Q: What are the two sequences?

A: The target, a Streptomyces FadR/GntR family transcriptional regulator or one domain of it, is MARGTMAEDVQAQIKQLILRRGLTPGDPLPTEAELVGLLDVSRNSVREALKALQAMRIVEIRHGFGTYVGPLTLEPFVEGVAFRAAVRHHQGESSLYELMEVREALEAGLIGTVARDLSAEDLAVLKGLVQRMAEEARGGQVQSATDRASSAIR

The starting binder, a 94-residue miniprotein, is MNSLRKELKEPVDALIEIDIKVRQYVFPPSEEIQQFIESLRKNRKIMDEILESNSDSDSDSDSDDVVPELKKIIKHAWSPLRFRLERLIRKNSE

Q: Where is the site?

A: It is a mostly helical surface running from target L74 to A137, mixing hydrophobic and charged side chains. The starting binder has no well-defined placement on it. All structures and outcomes here are computed, so they are plausible but untested.

Q: What do N54R+R82L, in the binder's second and third helices, do?

A: They give a predicted loss. Charge is added at one position and removed at the other, but with neither design reliably docked, contacts cannot say why.

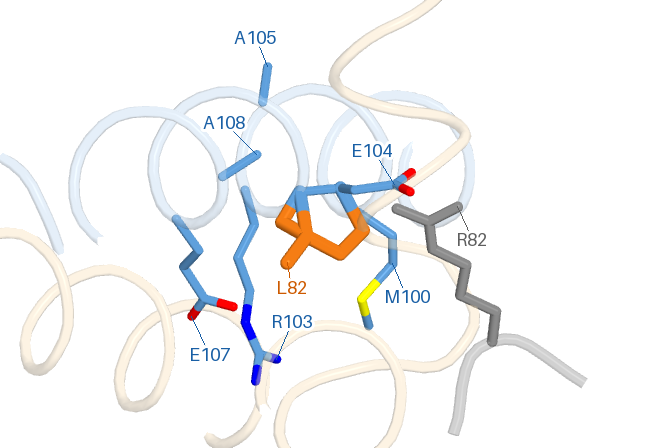
R82L near target M100, R103 and E104, with the old binder overlaid on the new pose, the old side chain gray, the new orange and target residues blue. Here and below, any dashes link polar atoms that lie close in one sampled model; a bond that most other predictions lack is treated as absent in the text.

Q: What about V22K in the first helix?

A: This is a predicted loss. Lysine replaces a small hydrophobic group with a long, charged one, and the binder's position stays uncertain.

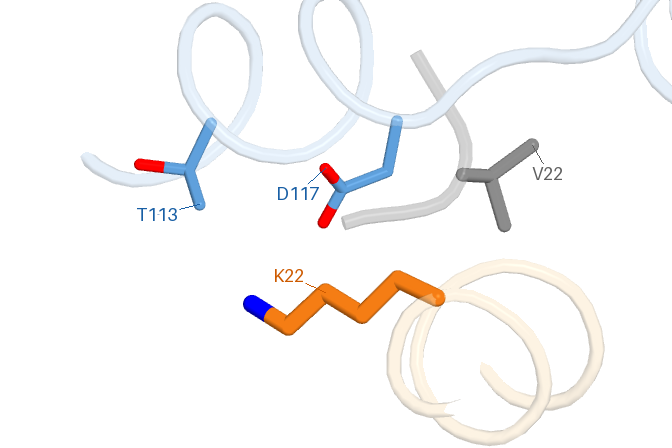
V22K near target T113 and D117, with the old binder overlaid on the new pose.

Q: And I46V in the second helix?

A: The prediction is essentially unchanged. Trimming a methyl group leaves the placement unresolved, and the start remains the running best.

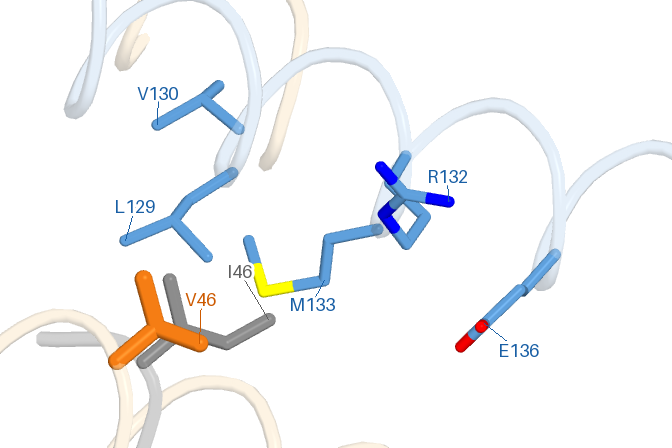
I46V near target L129, V130 and M133.

Q: How does P80L in the third helix fare?

A: It brings a large predicted gain and becomes the running best. The binder now has a defined pose, with L80 against target M133 and A134. Leucine probably suits that hydrophobic patch, and removing proline may also steady the helix.

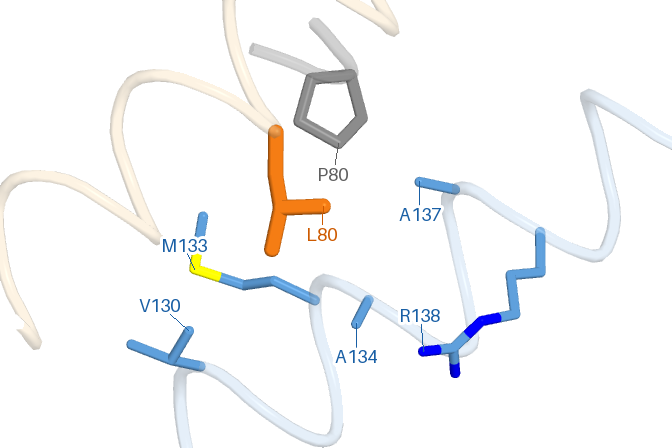
P80L near target M133, A134 and A137.

Q: What about I89V+R90S, further along that helix?

A: A large predicted loss follows, and the docking becomes unreliable. Binder I89 rests on target Y97, whereas R90 has no consistent partner. Valine may fall short of the ring, or serine may weaken the helix.

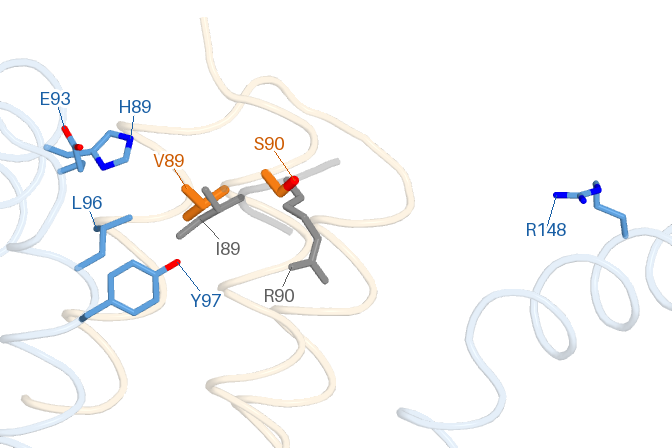
I89V+R90S near target H89, L96 and Y97.

Q: And D60Y+E86D, in a loop and the third helix?

A: The pair is a predicted loss. Y60 meets target R116, which D60 does not, and D86 hydrogen-bonds to target Y97, which E86 only grazes. Elsewhere some contacts form, while binder N43, M47 and I50 leave target L129, L126 and D122, respectively. New contacts need not mean a better design.

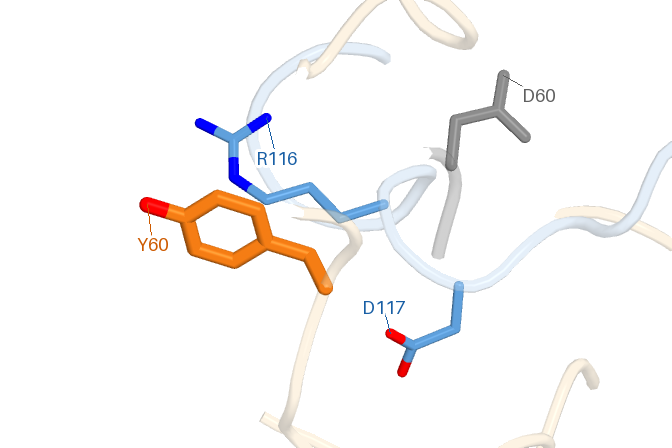
D60Y near target R116 and D117, with the old binder overlaid on the new pose.

Q: What does E86D do alone?

A: It produces a large predicted loss, with no dependable pose, so D60Y apparently softens the damage in the pair. The faint contact of E86 with target Y97 hardly explains this; aspartate's lower helix propensity might.

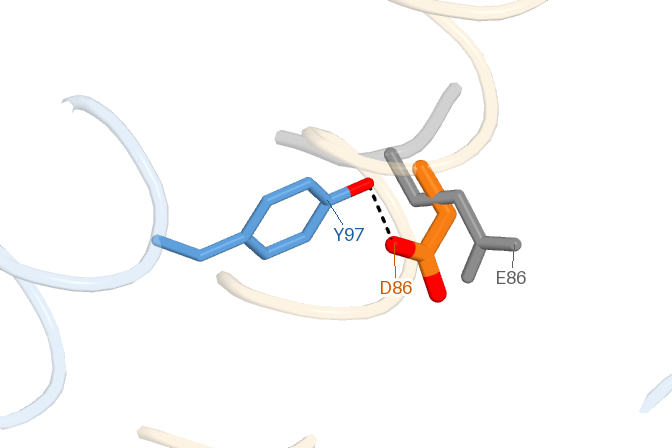
E86D near target Y97.

Q: What about K75L, also in the third helix?

A: Here the predicted loss is large, and the placement dissolves. Binder K75 has no lasting target contact, so the contacts offer no reason. Its charge may complement nearby target E104.

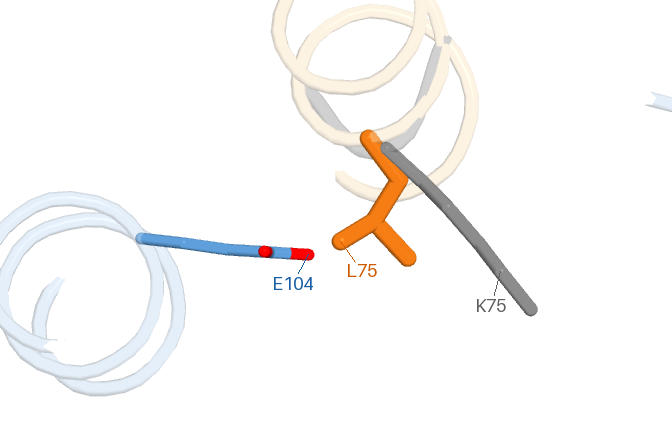
K75L near target E104.

Q: And S53L in the second helix?

A: That comes out as a predicted loss. Unlike serine, leucine reaches target D122, a charged partner poorly suited to it. Binder I16 and R23 pick up contacts, while N43, M47 and I50 again lose theirs.

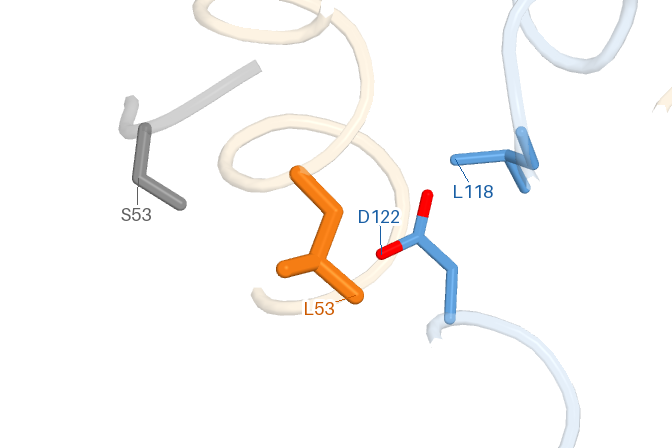
S53L near target L118 and D122, with the old binder overlaid on the new pose.

Q: How do I46A+I73L, in the second and third helices, fare?

A: They cause a large predicted loss. Binder I46 lies against target L129, and I73 against target L126 and K127. Shrinking one and reshaping the other leaves no clear pose, though either could be responsible.

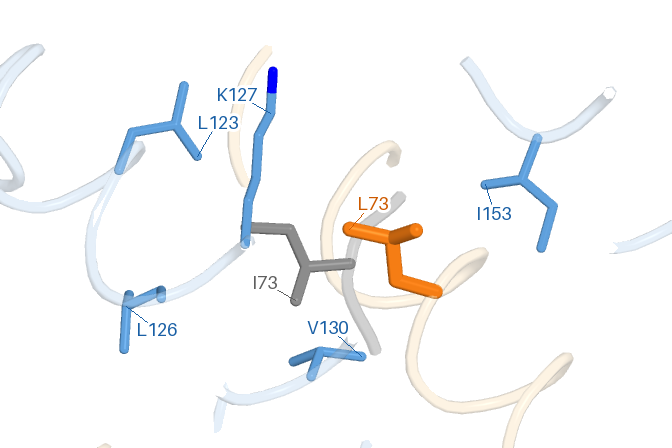
I73L near target L123, L126 and K127.

Q: What about E10L+L51Y, in the first and second helices?

A: The result is a large predicted loss and uncertain docking. Binder E10 touches target L74, and L51 brushes target V114. Leucine might seem a natural partner for L74, but any benefit could be masked by the bulky tyrosine.

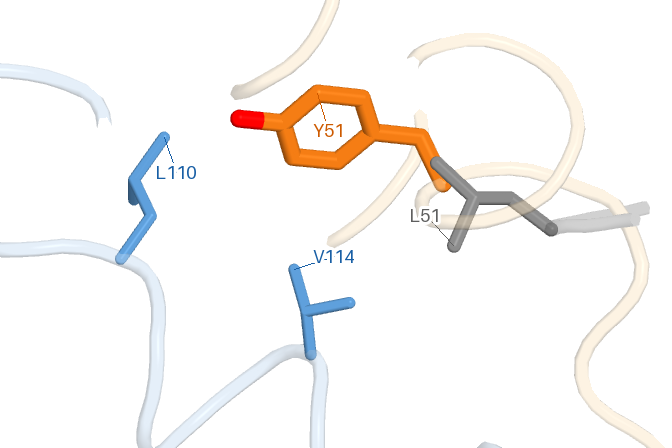
L51Y near target L110 and V114, with the variant overlaid on the earlier pose.

Q: And L70Q+L80A in the third helix?

A: This variant suffers a large predicted loss, with no settled placement. Binder L70 nestles among target I111, A115, L118 and L123, an unlikely home for polar glutamine. Alanine also shortens the reach toward target M133 and A134. Both may matter.

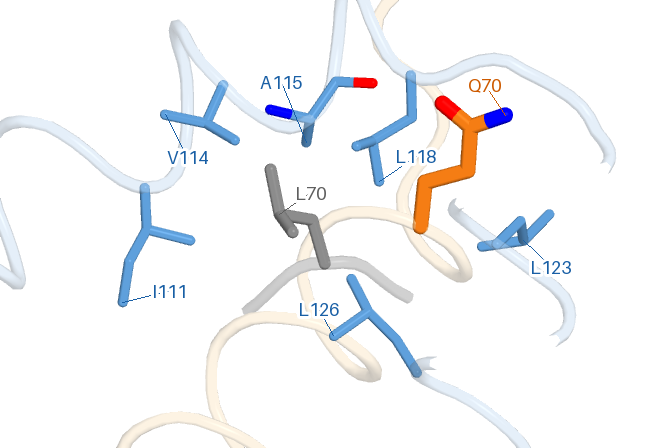
L70Q near target I111, A115, L118 and L123.

Q: What do Y25I+L51M, in the first and second helices, do?

A: They lead to a large predicted loss, and the pose becomes doubtful. Binder Y25 hydrogen-bonds to target E79 and covers target A82, F83 and A86; isoleucine lacks both hydroxyl and ring. That is a plausible cause, but methionine also replaces L51 beside target V114.

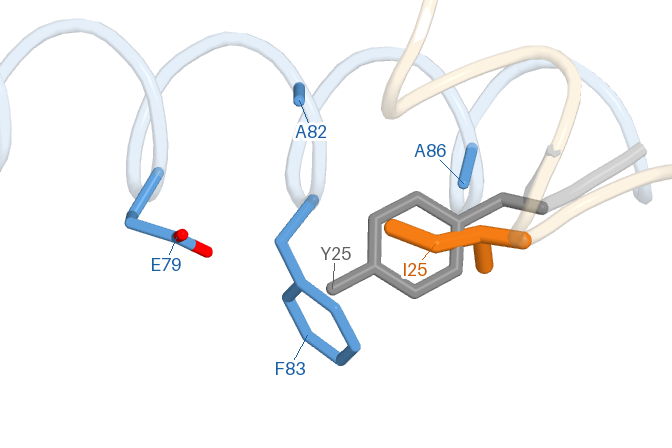
Y25I near target E79, A82, F83 and A86.

Q: What about I46D+N54Y in the second helix?

A: A large loss is predicted, again without reliable docking. Aspartate puts a charge where isoleucine meets target L129, and tyrosine adds bulk where asparagine meets target D117. Their effects cannot be separated.

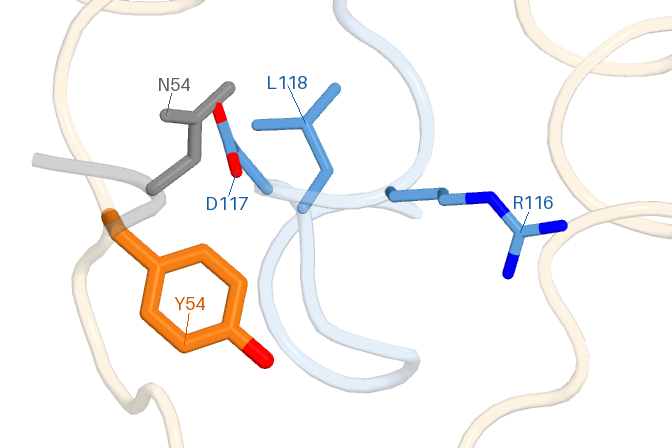
N54Y near target R116, D117 and L118.

Q: And I18V+W78H, in the first and third helices?

A: Together they deliver a large predicted gain and join P80L in the running best. V18 keeps target V78, V81, A82 and L99 but gives up F77, which binder L15 now meets. H78 retains tryptophan's hydrogen bond to target E107 and its contact with target R103 and E104, while releasing M100. Smaller side chains may let the helices seat better, though neither substitution is tested alone. Binder N43, M47 and I50 lose their contacts here too, so that shift alone cannot explain the earlier losses.

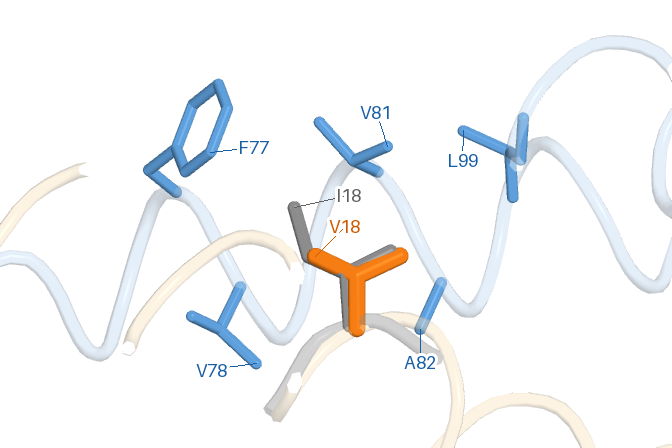
I18V near target F77, V78, V81, A82 and L99.

Q: What about P11I+E38R, in the first and second helices?

A: This pair earns a predicted gain and is carried forward. Proline skims target L74; isoleucine lightly touches both it and target L106. Neither residue at 38 holds a target contact. Binder V12 gains target E107, while the salt bridge from binder R5 to target D117 is among the contacts lost. The contacts explain little, but replacing proline may improve the helix.

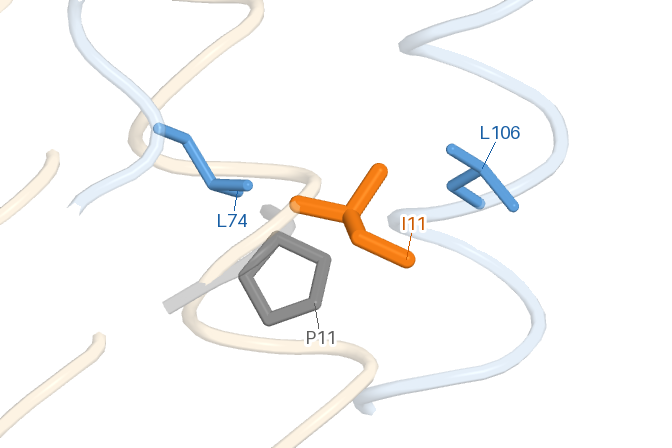
P11I near target L74 and L106.

Q: Which design is best overall?

A: It is the one carrying P11I+I18V+E38R+W78H+P80L, with a confidently modelled interface and a large predicted gain over the start: MNSLRKELKEIVDALIEVDIKVRQYVFPPSEEIQQFIRSLRKNRKIMDEILESNSDSDSDSDSDDVVPELKKIIKHAHSLLRFRLERLIRKNSE

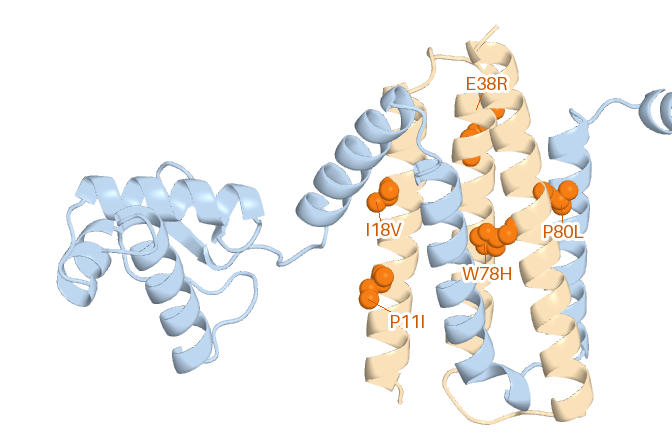
The final complex, with the target pale blue, the binder pale orange and side chains that differ from the start as orange spheres.

Q: What does this target want from a binder?

A: The predictions favor hydrophobic side chains spread across all three helices. The best-supported choice is binder L80 against target M133 and A134. The model also places binder L70 on target I111, A115 and L118, I46 on target L129, I73 on target L126, and I89 on target Y97. In the first helix, binder V18 and V22 meet target A82 and its neighbours, and Y25 offers a ring to target F83.

Polar partners complete the modelled interface: binder Y25 and H78 hydrogen-bond to target E79 and E107, and binder D19, K21, E69 and R84 form salt bridges with target R103, E79, K127 and E136, respectively.

The predictions favor keeping K75 and E86, and disfavor proline at 80, lysine at 22 and leucine at 53. Evidence from paired substitutions also suggests avoiding proline at 11, extra bulk at 18 and 78, and polar groups at 46 and 70.